The target was L-2,4-diaminobutyric acid acetyltransferase from Pseudonocardia.

Target sequence: MSALGSIEPETGSGARTTTSVPTTADGVALWKIATASRALDVNSRYAYVLWCRDFAATSIVARLDDRVVGFVTGYLRPERPDTLFVWQVAVDEAARGRRAAATMLDDLVARVGVPYLETTVTDDNAASLAMFSGLAERTGAPMERTALFGPAELGAEHDPEFLYRIGPMHLNDRR

Starting minibinder: ERSPEERERLRAREERYYATAAGARNKLLEHGALSPRQRALMEVHARAAEPLMAEFGLGLDDEDRIVPR

Here is the predicted structure of the unmutated complex.
Amino acid sequence: MSALGSIEPETGSGARTTTSVPTTADGVALWKIATASRALDVNSRYAYVLWCRDFAATSIVARLDDRVVGFVTGYLRPERPDTLFVWQVAVDEAARGRRAAATMLDDLVARVGVPYLETTVTDDNAASLAMFSGLAERTGAPMERTALFGPAELGAEHDPEFLYRIGPMHLNDRR
Amino acid sequence: ERSPEERERLRAREERYYATAAGARNKLLEHGALSPRQRALMEVHARAAEPLMAEFGLGLDDEDRIVPR
């Protein structure tokens, strides 16, 4: 219908990536970004909406203008409330090359203010590993790797999952 | 050291956090909302937290939901 010849104004010239606490209105956008990613397990729309409500304080979204272009879903580990656990990080293709993931992670850890961050990464996800290694470097923190899940837990077709623990992070350091 | 009033405020904040997290988690399980990988990890975290949950009168049922003891 609108495949013919309409001219869209250029947008994004001078646009900046901003970050904010998610709200339930962002949940479907998170689901769309996760679905477009080939690297993430996709949860239901319900999961993302609920996460934006009940775990908003430990999560963050990135926007170009008013459009959500990235997210981090996290919560505090129940038995280790000094540890922010990051469940997923995703960036829409439109925001690639803008350091949106690094900006989200830096802003999130500064806002939450706990000394440790954990996440899981499969061995073959070099982009995620580089992202978290960069956070560790910027916060002056060591990053440790331990085996978390293998084929016994995830099935024979899945790569092993490793826990990465970053901390203690120097979040108020001057520089 | 923290005053008794500060300790009670911290405890009340932890209690509210657990109540919110328990409700959200139980809804995610009930709706089958998480991938198998994400569900397995959430279960690991819940099992690790069981002794602390007990301090707030909570535990896990046979369906891995966080419920009053």

All structures and binding effects here are computed estimates that only experiments could confirm.

## Design 1: A33G

Binder loop residue A33 touched target A47 and hydrogen-bonded to target S44 through its backbone. A33G was predicted to boost binding and became the parent sequence. The backbone of G33 bonded to target N43, while binder H31 and G32 took over S44. Glycine's flexibility probably allowed this rearrangement.

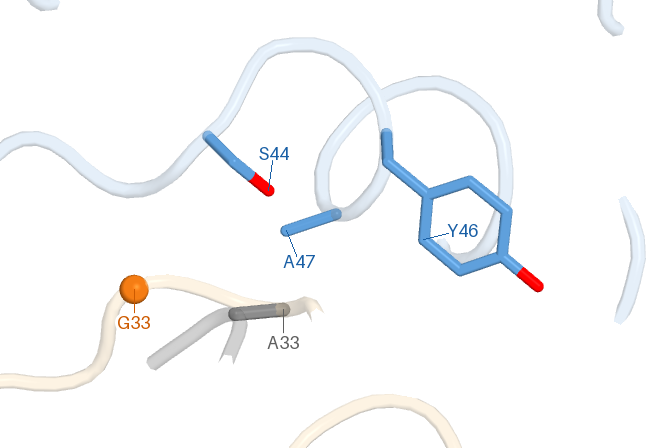
A33G near target S44, Y46 and A47, with the old side chain gray, the new orange and target residues blue. In every panel, a dashed line is a polar contact in that particular model; the text counts only contacts that most of the models share.

## Design 2: L28V/Q38R

Binder L28, in helix 1, packed against target A47, L50 and W51; Q38, in helix 2, touched target W87 and hydrogen-bonded to D41 and N43. L28V/Q38R was a far poorer predicted binder and could not be placed reliably. Valine may have been too short, or arginine too bulky.

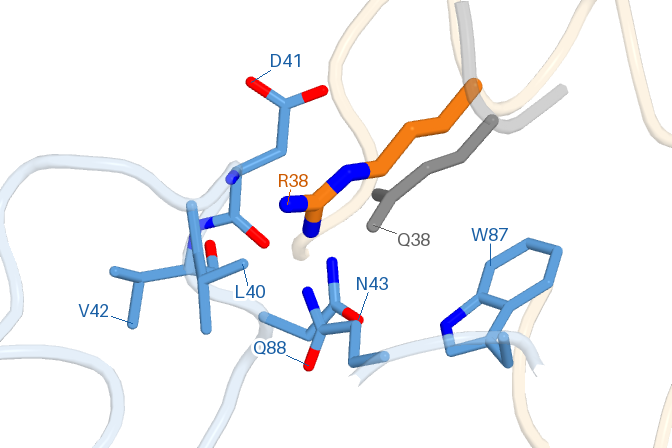
Q38R, overlaid on the earlier pose, near target D41, N43 and W87.

## Design 3: G33Q/Q38E

Binder G33 and Q38 both hydrogen-bonded to target N43, and Q38 also contacted D41 and W87. G33Q/Q38E was predicted to bind more weakly. Its placement was too uncertain for contacts to explain why.

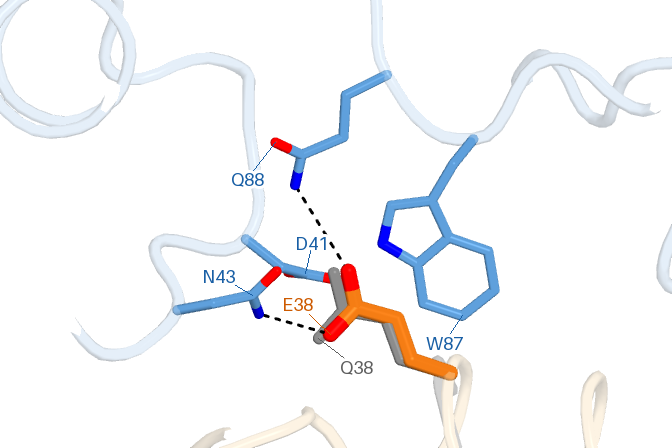
Q38E near target D41, N43, W87 and Q88.

## Design 4: K27E/G33A

Binder K27 lay against target L50, and G33 bonded to target N43. Together, K27E and G33A were predicted to diminish binding. E27 formed a salt bridge with target R53 but sat near the like-charged D54. The loop reverted to its starting hydrogen bonds, which may have outweighed any gain.

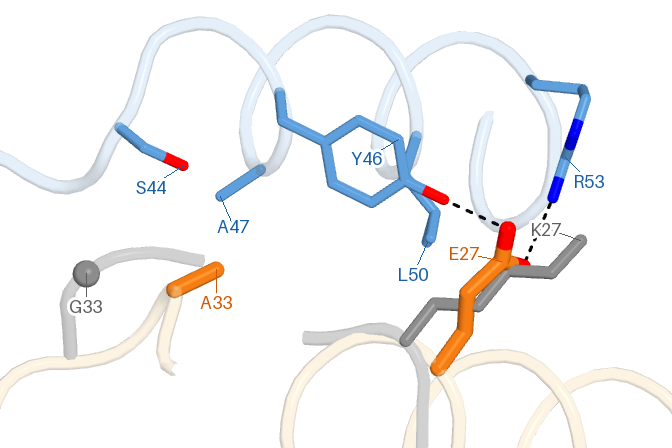
K27E/G33A near target S44, Y46, A47, L50 and R53.

## Design 5: Y17F/R25Y

In binder helix 1, Y17 touched target Y75 and L76 and hydrogen-bonded to the L76 backbone; R25 had no stable partner. Y17F/R25Y was predicted to bind more tightly and became the parent sequence. Neither new ring contacted the target consistently, so the gain was unexplained.

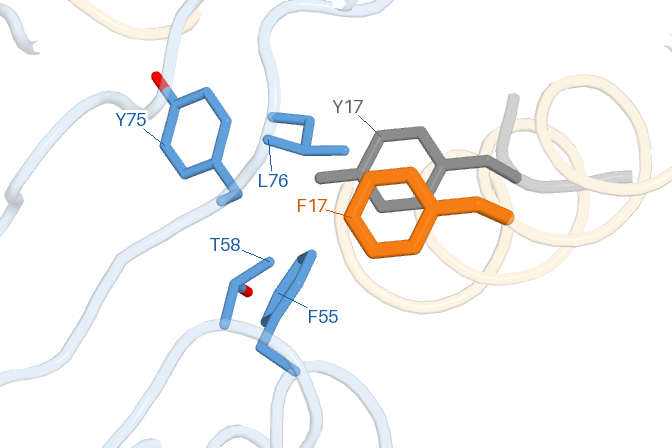
Y17F near target F55, Y75 and L76.

## Design 6: A49G

A49, in binder helix 2, rested on target P78. A49G gave a poorer predicted binder. Glycine only grazed target P78 and E79, and binder L41 lost target T120 and F149. Removing the methyl group probably loosened the fit.

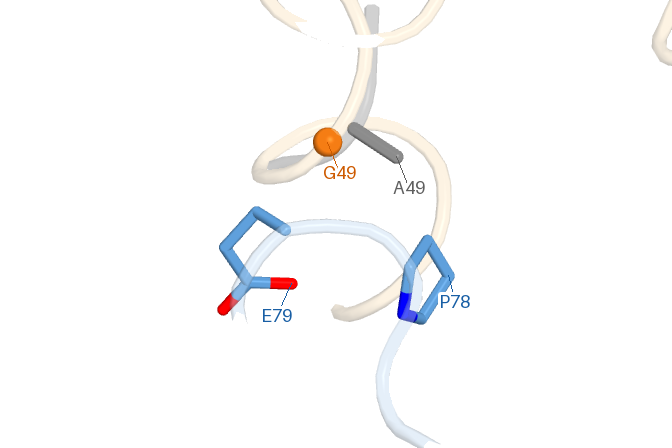
A49G near target P78 and E79.

## Design 7: A21Y

A21, in binder helix 1, touched target F55. A21Y was predicted to boost binding greatly and joined the parent sequence. The ring reached target Y75 and P78, and binder Y18 and H45 gained contacts with P78. Tyrosine likely filled space that alanine had left empty, burying more nonpolar surface.

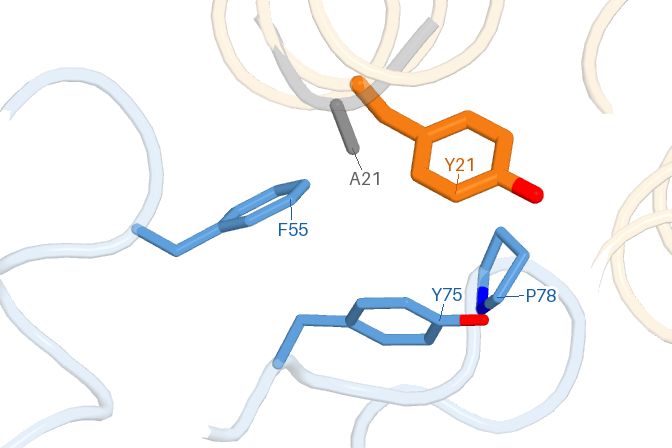
A21Y near target F55, Y75 and P78.

## Design 8: Y18R/R37M

Binder Y18 packed against target P78 and hydrogen-bonded to its backbone, while R37 formed a salt bridge with target E161. Y18R/R37M was predicted to bind more weakly. R18 found no lasting partner, and M37 touched target F149, L154 and E161. That packing apparently could not offset losing the ring and the charge pair.

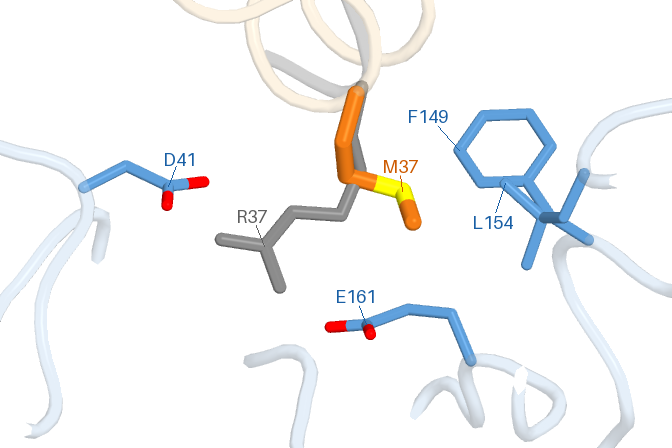
R37M near target D41, F149, L154 and E161.

## Design 9: Y18Q/R37F

Y18Q/R37F replaced the same binder residues, the partners of target P78 and E161. It was predicted to diminish binding. Q18 held no consistent contact, and F37 lay against target T120, F149 and E161. Either the lost tyrosine or the lost salt bridge could have been responsible.

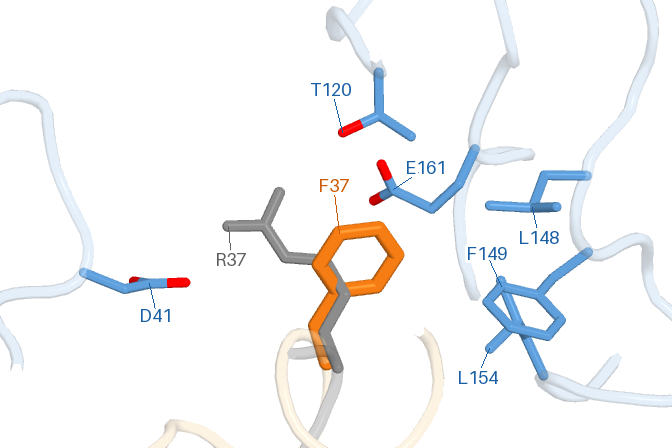
R37F near target T120, F149 and E161.

## Design 10: G33S

Binder G33 contacted target N43 through its backbone. G33S left predicted binding essentially unchanged and was not kept. Serine preserved that hydrogen bond and touched target S44, suggesting that the bond mattered more than glycine itself.

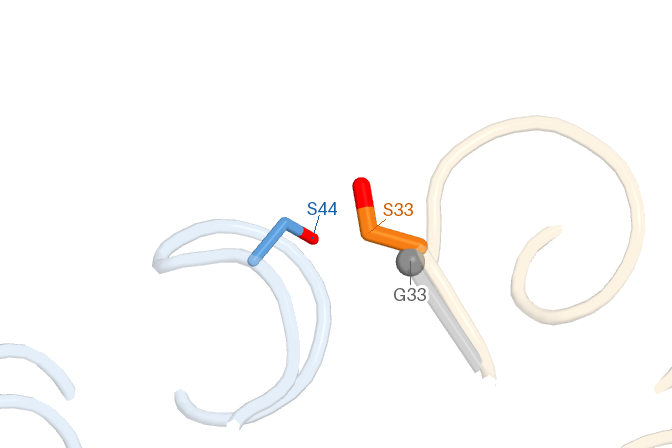
G33S beside target S44.

## Design 11: K27L/L28M

Binder K27 lay on target Y46 and L50, near the like-charged R53; L28 touched target A47, L50 and W51. K27L/L28M was a comparable predicted binder and was not adopted. L27 retained only L50, while M28 kept the same partners, probably because methionine is also long and nonpolar.

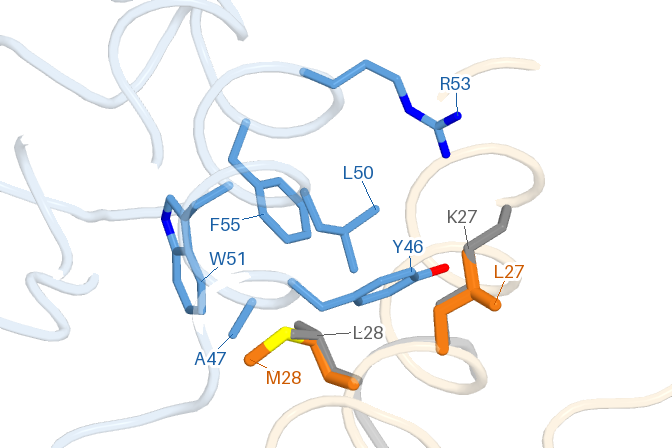
K27L/L28M near target Y46, A47, L50, W51 and R53.

## Design 12: K27M/L34M

Binder K27 packed against target Y46 and L50, while loop residue L34 only brushed target N43. K27M/L34M was predicted to bind about as tightly, and the parent sequence stayed. M27 kept both contacts and M34 packed against N43. Removing the positive charge near target R53 brought no evident benefit.

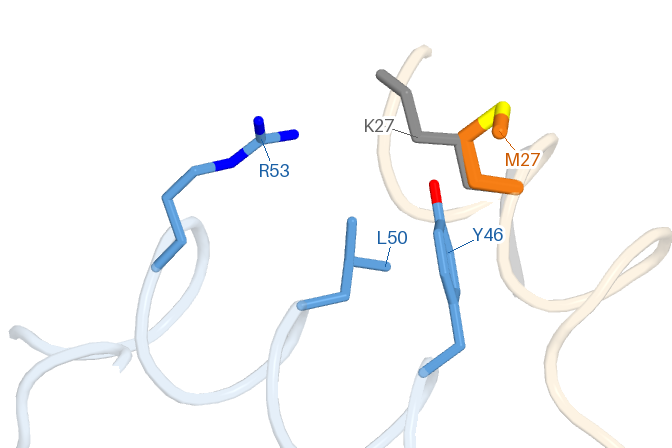
K27M near target Y46, L50 and R53.

## Design 13: L34G

Binder L34 made only glancing contact with target N43. L34G was predicted to diminish binding sharply. Glycine skimmed target V42 and N43, while the distant binder residues F17 and Y18 lost target L76 and P78. Leucine may have braced the loop that positioned both helices.

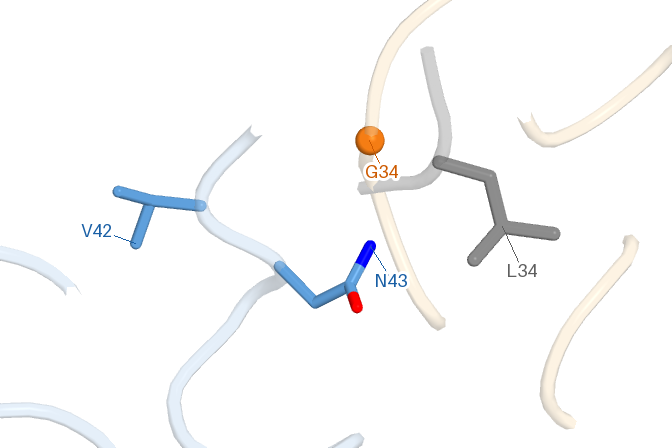
L34G near target V42 and N43.

## Design 14: L34T

L34T put a short, branched side chain at the same binder position, beside target N43. It was a much poorer predicted binder. Threonine hardly reached target N43 and W87, and the same helix 1 contacts disappeared. Since methionine was tolerated, the loop probably needed a long nonpolar side chain here.

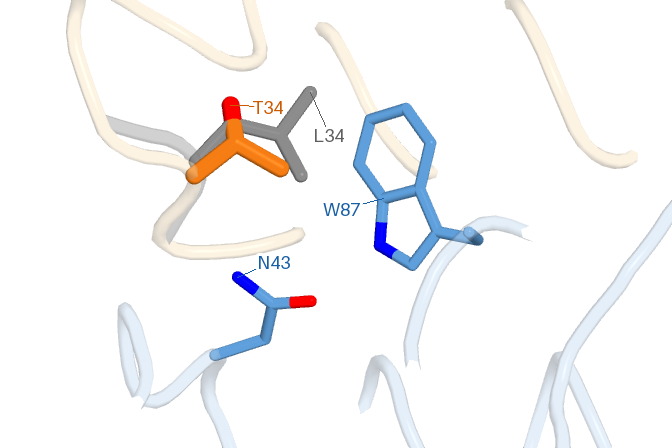
L34T near target N43 and W87.

## Design 15: G32T

The backbone of binder G32 hydrogen-bonded to target S44. With G32T, the binder was predicted to bind far more weakly. T32 had no stable target contact, and binder F17 and Y18 lost target L76 and P78. The turn may have required backbone angles that suit glycine but strain threonine.

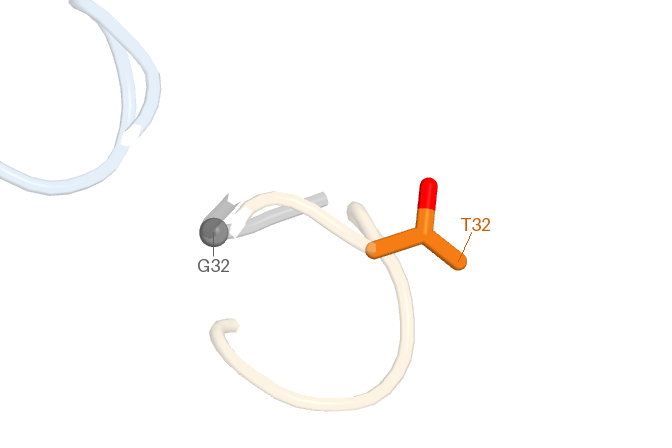
G32T, with the old binder overlaid on the new pose and no target residue close enough to draw.

## Design 16: Q38E

Binder Q38 hydrogen-bonded to target N43 and the D41 backbone, and touched W87. Q38E alone had little effect on predicted binding and was not retained. Glutamate kept N43 and W87 and added a bond to target Q88, perhaps balancing repulsion from D41. This pointed to G33Q as the likelier problem in design 3, although the parent sequence differed.

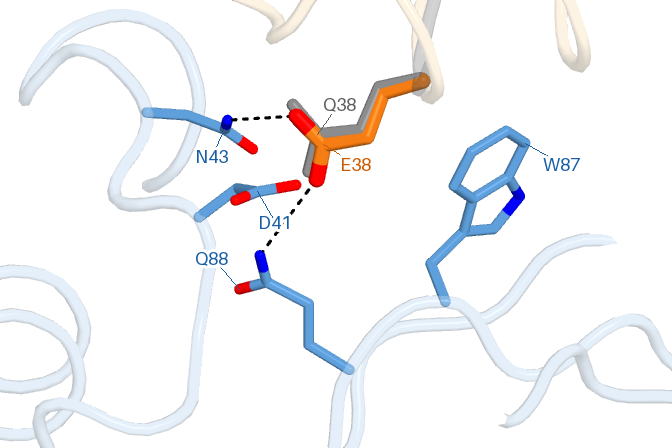
Q38E beside target D41, N43, W87 and Q88.

## Design 17: A49M

Binder A49 sat against target P78 and E79. A49M was predicted to diminish binding. Methionine touched only P78. Given the glycine result, this spot seemed to suit a side chain of about alanine's size.

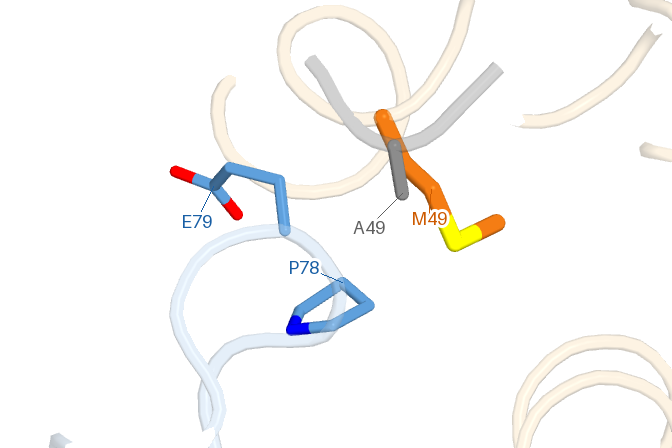
A49M near target P78 and E79.

## Design 18: T20V/A24Q

In binder helix 1, T20 touched target D54, and A24 touched D54 and F55. T20V/A24Q was predicted to bind more weakly. V20 lost D54, Q24 kept both partners, and binder K27 lost target Y46. Valine's lack of a hydroxyl or glutamine's bulk may have been responsible.

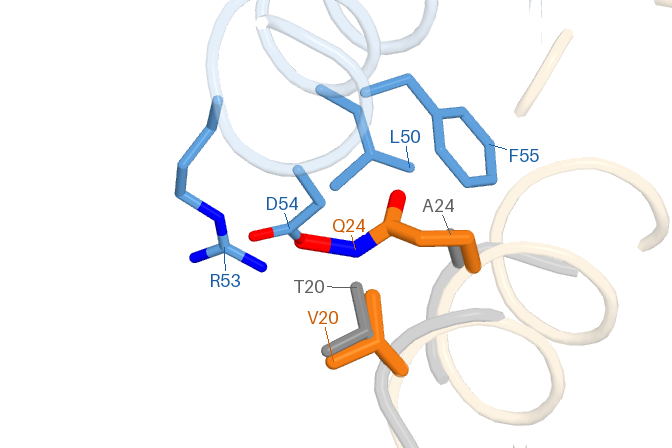
T20V/A24Q near target L50, R53, D54 and F55.

## What the predictions favor

Design 7, carrying Y17F/A21Y/R25Y/A33G, was the best overall and a far better predicted binder than the start.

Final sequence: ERSPEERERLRAREERFYATYAGAYNKLLEHGGLSPRQRALMEVHARAAEPLMAEFGLGLDDEDRIVPR

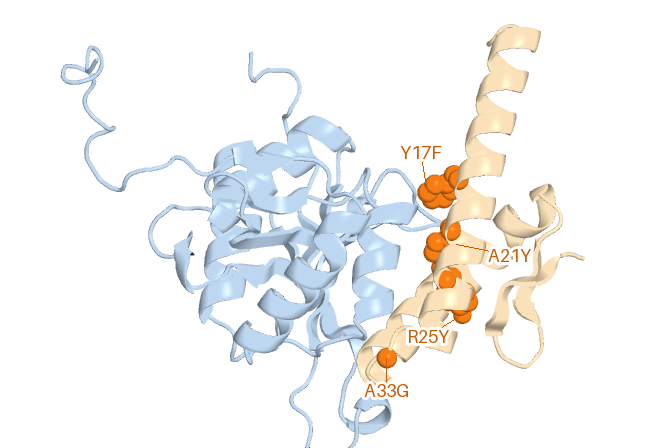
The final complex, with the target pale blue, the binder pale orange and substituted side chains as orange spheres.

The predictions favored aromatic packing around target Y75, L76 and P78, from binder F17, Y18 and Y21. Tyrosine at 21 gave the clearest gain, and the nearby binder position 49 preferred alanine to glycine or methionine.

The binder loop fared best with its backbone bonded to target N43 and S44. That called for glycine at 32, glycine or serine at 33, and leucine or methionine at 34, despite that residue's slight target contact.

Leucine or methionine suited binder position 28, against target A47, L50 and W51. Position 27 tolerated lysine, leucine or methionine, and 38 glutamine or glutamate. Binder L41, M42 and H45 covered target aromatics including Y75, F85 and W87, but were never varied.

The predictions argued most strongly against threonine at binder position 32, glycine or threonine at 34, and L28V/Q38R. They also favored keeping Y18, T20, A24 and the salt bridge from R37 to target E161, though these residues were only substituted in pairs.